The target is sporulation protein YqfC, from Bacillota.

Target sequence: MKKRGIFSSELKENVVKAFELPPDLAYGSVLLSITGQNELLIENYRGILEYKDEHIRIQAKDCRILVVGKRLQIEYYTNEEMKIKGLIEQIIYEN

Starting minibinder: DEILLVKFYVKGEEEVLENELDVEKNGLVELKSEKASFLLLLDDGTLTISIFAREGDRFKPRQKLVFDAKEYDVIEINFNPN

Predicted starting complex, target first:
Amino acid sequence: MKKRGIFSSELKENVVKAFELPPDLAYGSVLLSITGQNELLIENYRGILEYKDEHIRIQAKDCRILVVGKRLQIEYYTNEEMKIKGLIEQIIYEN
Amino acid sequence: DEILLVKFYVKGEEEVLENELDVEKNGLVELKSEKASFLLLLDDGTLTISIFAREGDRFKPRQKLVFDAKEYDVIEINFNPN
């Protein structure tokens, strides 16, 4: 028997339907800008495939980018760019 | 083939974001609205929901929730992006 979880950061609430946003329109090569070992800016990404404290996997035009590290977090993202903070140990191109 | 329905109610928005997850299939789903974005990562029965609120044109992290996906048929989340 499964249960139903109801969770709120505050009280109520509006009922709304999902918005279907346009697909990511980035068509150029993925750009990576690395500051020290703690900051990675990714431009022209297409999607997020995995988001964990130690692994972030990003879909790009011709590859996937796997970021390996500790305490990784997306600091912000838009349709065009994403900034990752944390301790970055490896950045791996997966084809 | 167990199905988990996840619903998000975002304060200040009229539409409900929802998605059906197969709890046996790993992967990540993104649900976006005008004011919020939700990343639903299912990994070996653990559902992690990372919640972002939009500030200007950027989605910034606000909350992370972790569930044992096999414990639920439905998860409803009420989120205030303010």

Every structure and outcome here comes from a computer prediction of the interface, and nothing has been measured in a lab.

## Mutant 1

What do G12S, E30D and F79A do to the starting binder?

Result: Computed binding goes down. The binder's strand residue E30 hydrogen-bonds to target Y77, which the shorter aspartate only grazes. The binder shifts, gaining contacts near the target's N-terminus but losing the bond from its K32 to target N79. No single mutation can be blamed.

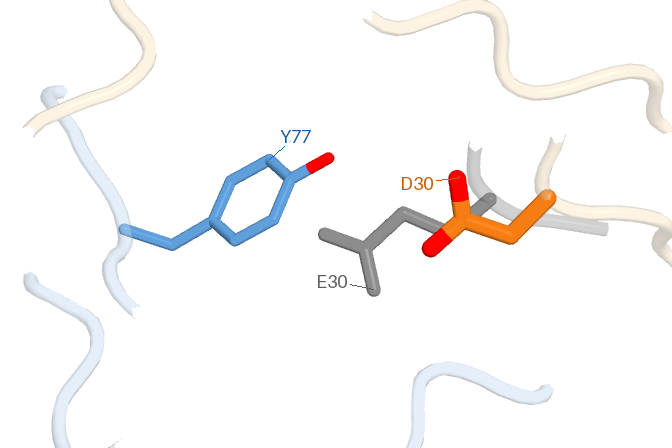
E30D near target Y77, with the old side chain gray, the new one orange and the target blue. In every panel, a dashed line is a polar contact in that particular model; only those that persist from model to model count as bonds in the text.

## Mutant 2

How do E2K, N19Q and S37A compare with the parent sequence?

Result: They are predicted to be neutral. The binder gives up a salt bridge from E2 to target K2 and a hydrogen bond from S37 to target Y77. Its E30 now rests against that tyrosine, perhaps compensating.

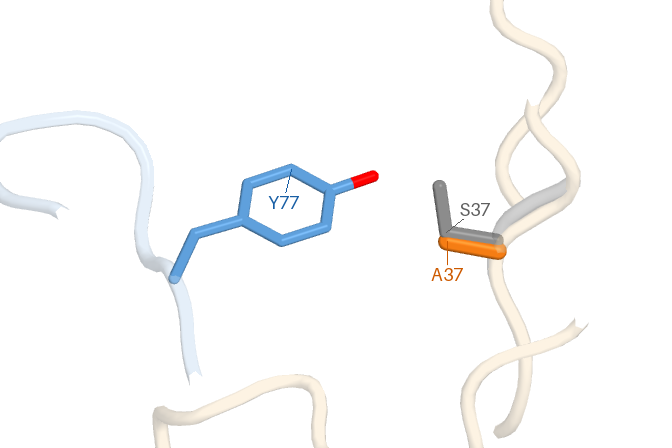
S37A near target Y77.

## Mutant 3

What happens with L28N alone?

Result: The mutant is far less likely to bind, by the model, which cannot place it reliably. Strand residue L28 lies against target I48, L49 and E50. Asparagine is similar in size but polar, so this patch probably needs a hydrophobic partner.

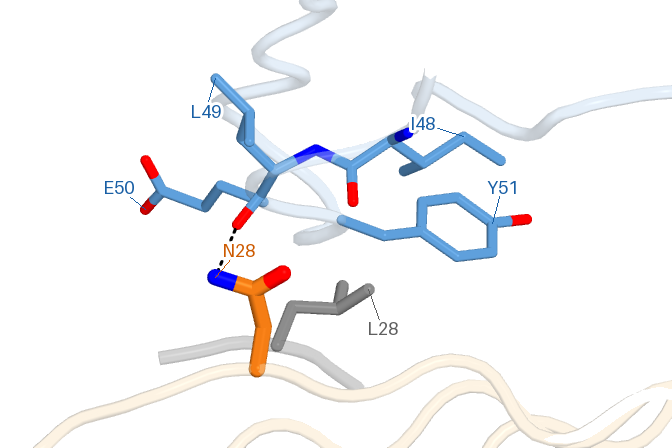
L28N beside target I48, L49, E50 and Y51.

## Mutant 4

What about the loop mutations V16H and D57K?

Result: Computed binding holds steady. Binder position 16 loses only a faint contact with target V15, and position 57 skims target Y77 and T78 with either charge.

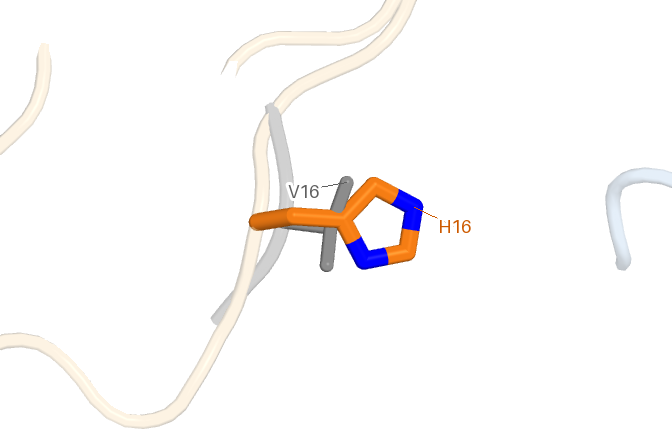
V16H, with no target residue close enough to draw.

## Mutant 5

What follows from F52N with N78L?

Result: The pair is predicted to be strongly deleterious and yields no dependable complex. The binder's F52 nestles against target Y51, I74 and Y77, while its N78 forms backbone hydrogen bonds with target F7 and S9. Losing the aromatic ring from a hydrophobic cluster is a plausible cause, though neither mutation is isolated.

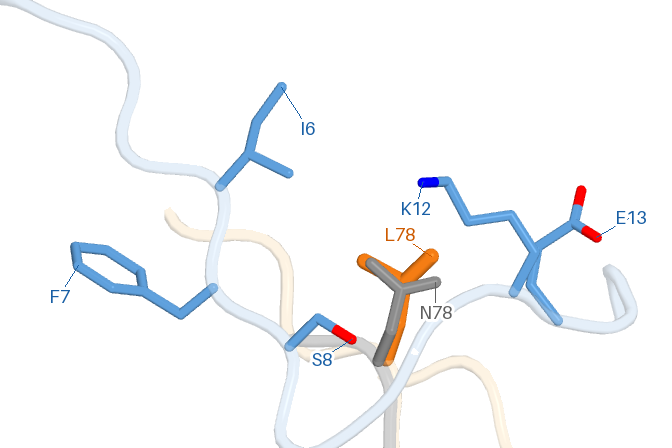
N78L near target I6, F7 and S8.

## Mutant 6

And N78P by itself?

Result: Computed binding goes up, making this the parent sequence. Proline has no backbone NH to donate, and the last strand's hydrogen bonds from this position to target F7 and S9 vanish as the binder shifts. Lost contacts do not explain a gain, but that pairing appears dispensable.

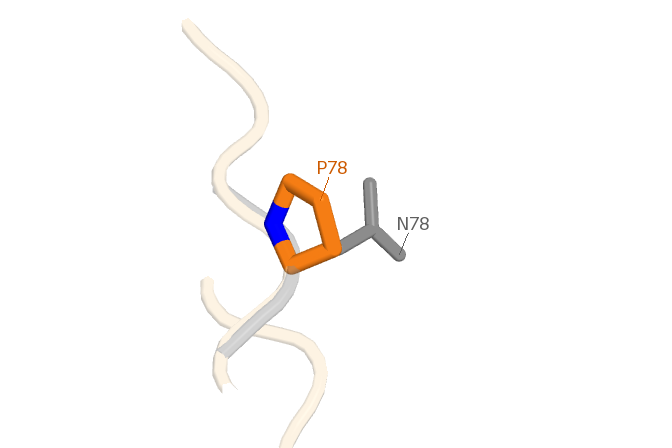
N78P, with no target residue close enough to draw.

## Mutant 7

How does the new parent sequence take E30W and R58V?

Result: Computed binding drops sharply. Tryptophan leans on target I48 and Y77 but lacks the glutamate's hydrogen bond, and the binder's L28 loses target I48 and L49, possibly displaced by the bulky ring. Valine at strand position 58 still meets target Y76 and T78, as arginine does.

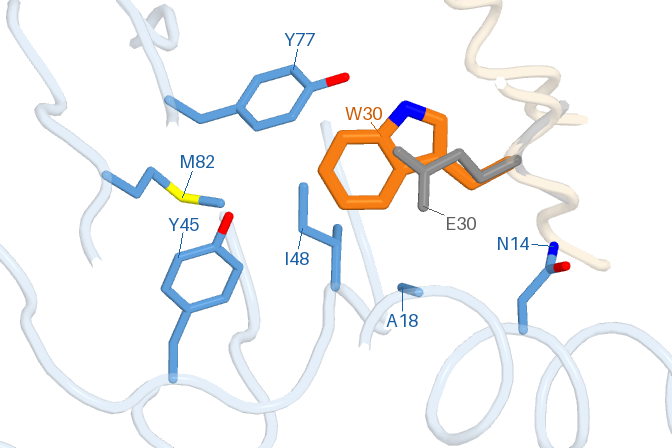
E30W among target A18, I48 and Y77.

## Mutant 8

What if the same positions receive E30D and R58T?

Result: By the model, this mutant is much less likely to bind. Aspartate again misses the hydrogen bond to target Y77, while threonine keeps contact with target Y76 and T78. Both side chains are shorter, so reach may matter at either site.

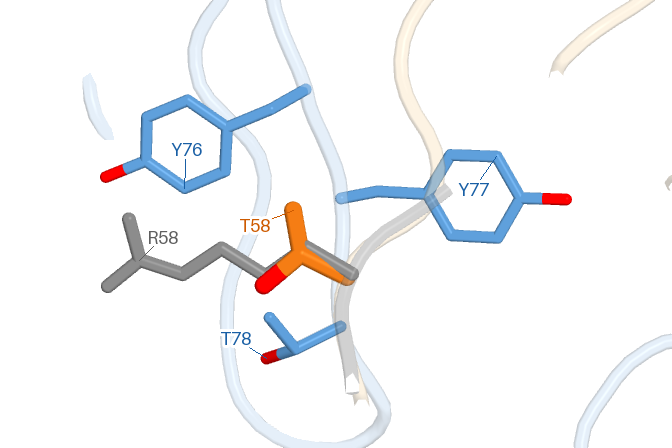
R58T beside target Y76, Y77 and T78.

## Mutant 9

What do E30L, L31W and P61L do together?

Result: The predicted effect is strongly deleterious. Leucine at 30 cannot hydrogen-bond to target Y77, and position 31 stays clear of the target. The binder's L61 gains a backbone bond to target E75, but the pose moves: binder L39 leaves target I48, and binder S50 and F52 leave target Y51. The new bond seems poor compensation.

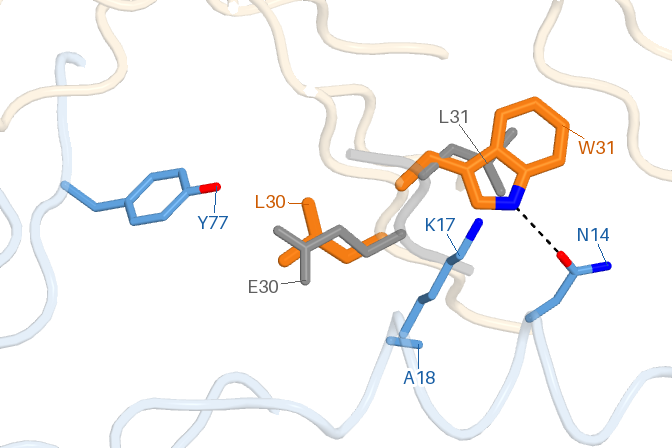
E30L and L31W near target K17, A18 and Y77.

## Mutant 10

What is the effect of R58L alone?

Result: Computed binding falls steeply. Leucine retains target Y76 but loses T78, and the binder shifts. This isolates position 58 and suggests that arginine's length or charge matters near the acidic target residue E81.

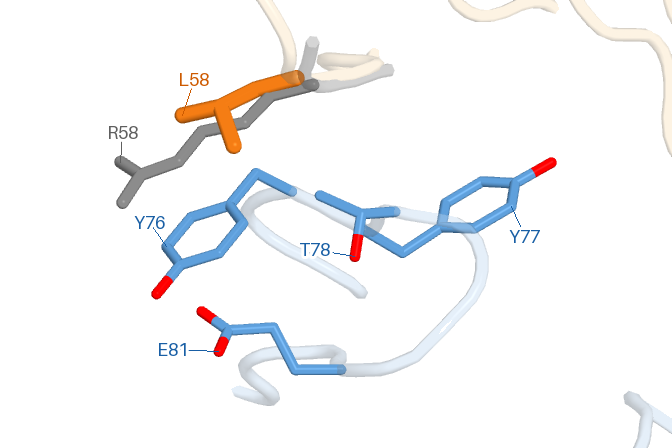
R58L near target Y76, T78 and E81.

## Mutant 11

How do L39M and K64E fare?

Result: The model finds the mutant less likely to bind. Methionine adds target I74 and Y77 to the leucine's contacts with I48 and Y51. Reversing the charge at binder position 64, however, breaks a salt bridge to target D53, which may outweigh the extra packing.

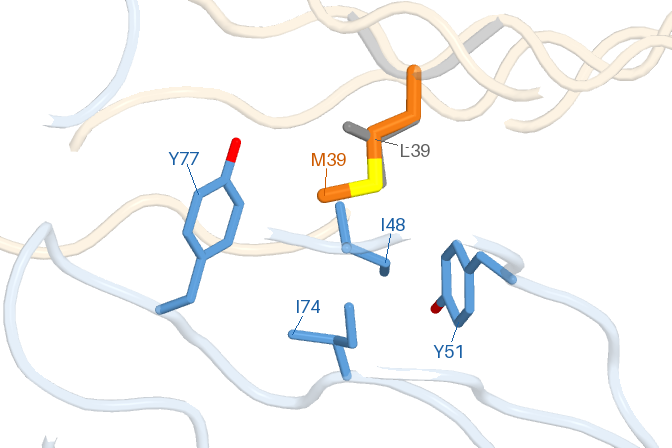
L39M among target I48, Y51, I74 and Y77.

## Mutant 12

What comes of K32E and D43E?

Result: They are predicted to be deleterious. At strand position 43, glutamate preserves the salt bridge to target K52 but comes close to target E50, where like charges may repel. Binder position 32 loses its light contacts with target Y77 and N79 and could also contribute.

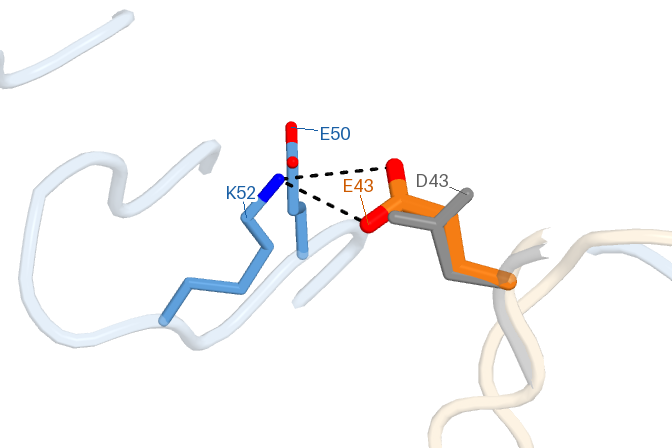
D43E near target E50 and K52.

## Mutant 13

What happens when E30D, K32E and R58T are combined?

Result: Binding is far less likely, by the model, and no trustworthy pose emerges. All three binder positions normally sit around target Y77, T78 and N79. Replacing two positive charges there, while shortening E30, probably upsets that region.

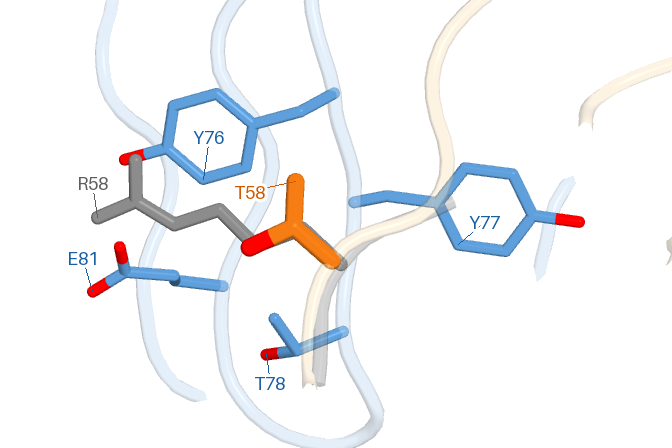
R58T near target Y76, T78 and E81.

## Mutant 14

What about K11E, L41M and I77V?

Result: The trio is predicted to be beneficial and becomes the parent sequence. As the binder shifts, strand position 41 trades contact with target K52 for E50. Flexible methionine may fit this surface better, but binder positions 11 and 77 could act indirectly despite having no lasting target contact.

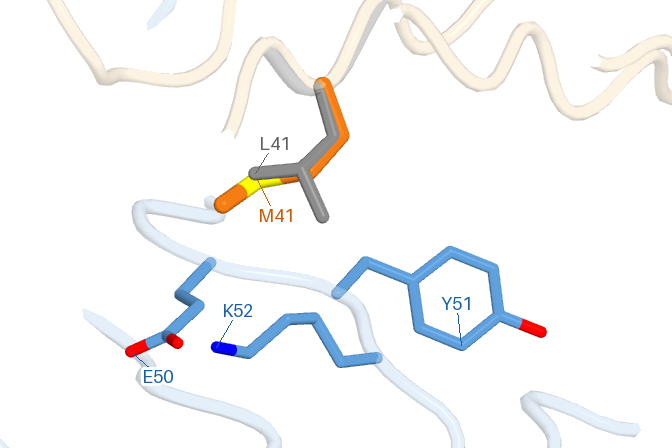
L41M beside target E50, Y51 and K52.

## Mutant 15

How does this parent sequence respond to E2K, E14D and S37A?

Result: Computed binding is essentially unchanged. Binder loop positions 2 and 14 do not engage the target, and losing the hydrogen bond from S37 to target Y77 again carries no evident cost.

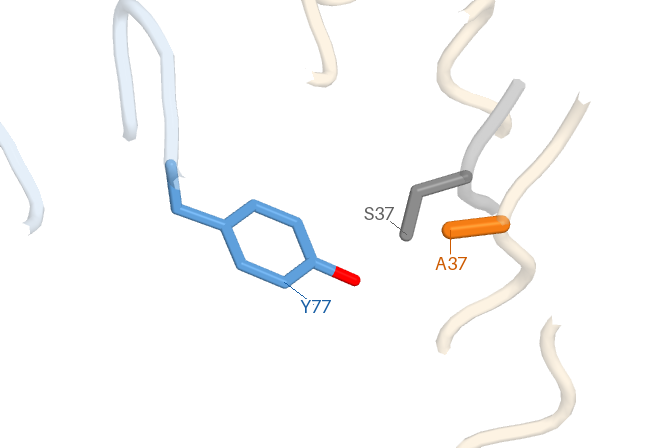
S37A next to target Y77.

## Mutant 16

What do E14D and N19Q change?

Result: The predicted effect is neutral. Both are conservative swaps at binder positions without persistent target contacts, although the pose moves.

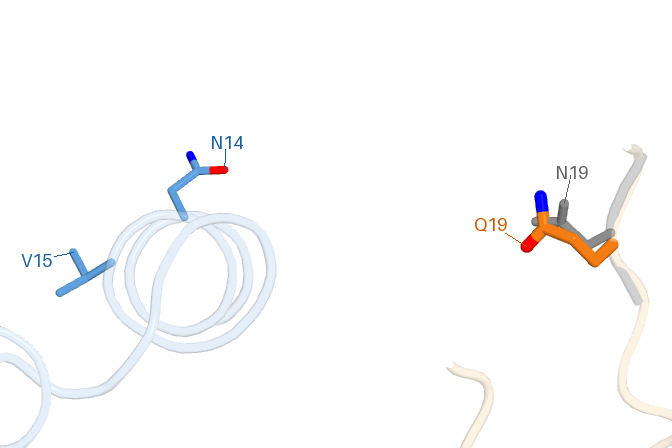
N19Q near target N14 and V15.

## Mutant 17

What does S37A do alongside L42I?

Result: Computed binding rises, and both mutations join the parent sequence. Alanine drops the hydrogen bond to target Y77, and isoleucine makes no steady target contact. Elsewhere, binder E30 settles against target Y77, binder M41 reaches target Y51, and binder R58 forms a salt bridge with target E81. Since mutants with S37A were neutral before, L42I may help by adjusting the strand, though it is never tried alone.

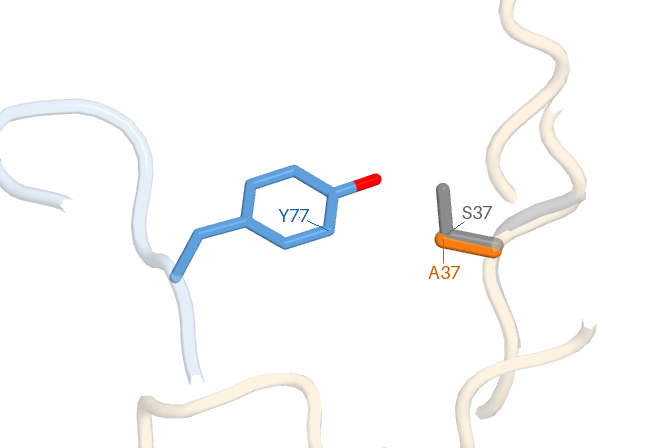
S37A beside target Y77.

## Mutant 18

What does R58Y do?

Result: It is predicted to be deleterious. Tyrosine keeps contact with target Y76 and T78 but cannot form the salt bridge to E81. Together with R58L, this suggests that packing alone does not replace arginine.

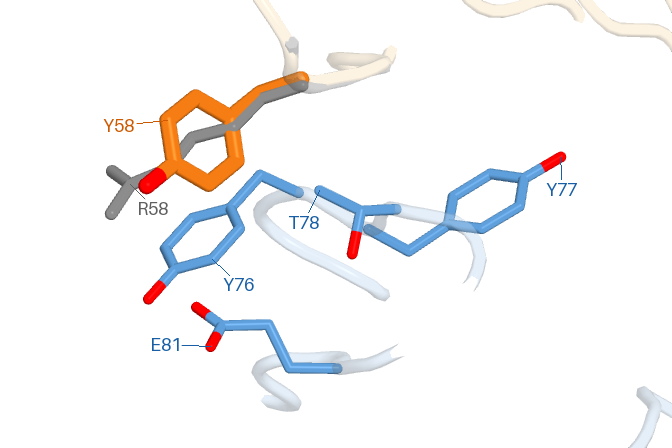
R58Y near target Y76, T78 and E81.

## Mutant 19

How do E30T and D43F perform?

Result: Computed binding goes down by a large margin. Threonine loses target Y77, and phenylalanine forfeits the salt bridge to target K52. The shifted binder also loses the contact from its M41 to target E50 and the bridge from its R58 to target E81.

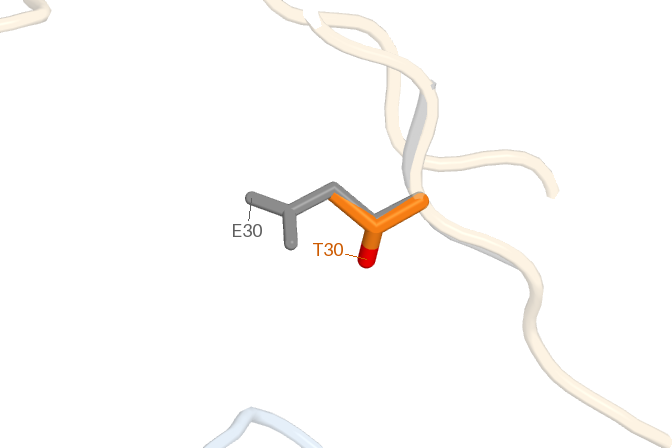
E30T, with no target residue close enough to draw.

## What YqfC wants from a binder

The best design is mutant 17, carrying K11E, S37A, L41M, L42I, I77V and N78P. By the model, it is far more likely to bind than the starting binder, and its interface is predicted confidently.

Final sequence: DEILLVKFYVEGEEEVLENELDVEKNGLVELKSEKAAFLLMIDDGTLTISIFAREGDRFKPRQKLVFDAKEYDVIEVPFNPN

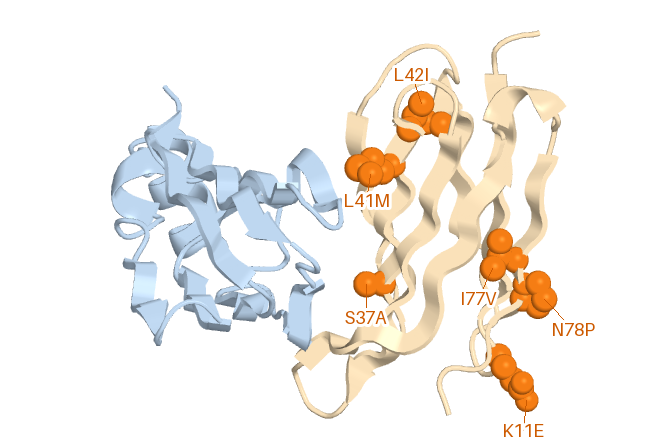
The final complex, with the target pale blue, the binder pale orange and the mutated side chains as orange spheres.

The predictions favor a binder sheet with a hydrophobic center. Its L28, L39, M41 and F52 cover target I48, Y51 and their neighbors, while its F59 makes a backbone hydrogen bond with target Y77. The starting contacts with the target's N-terminus are absent from the final interface.

Around that center, the model prefers matched polar side chains: binder R58 for target E81, E30 for target Y77, D43 for target K52, and K64 for target D53. The evidence is firmest for L28 and R58, which are mutated alone.

The predictions argue against polar residues at binder positions 28 and 52, replacing R58 or E30, lengthening or neutralizing D43, and putting a negative charge at 32 or 64.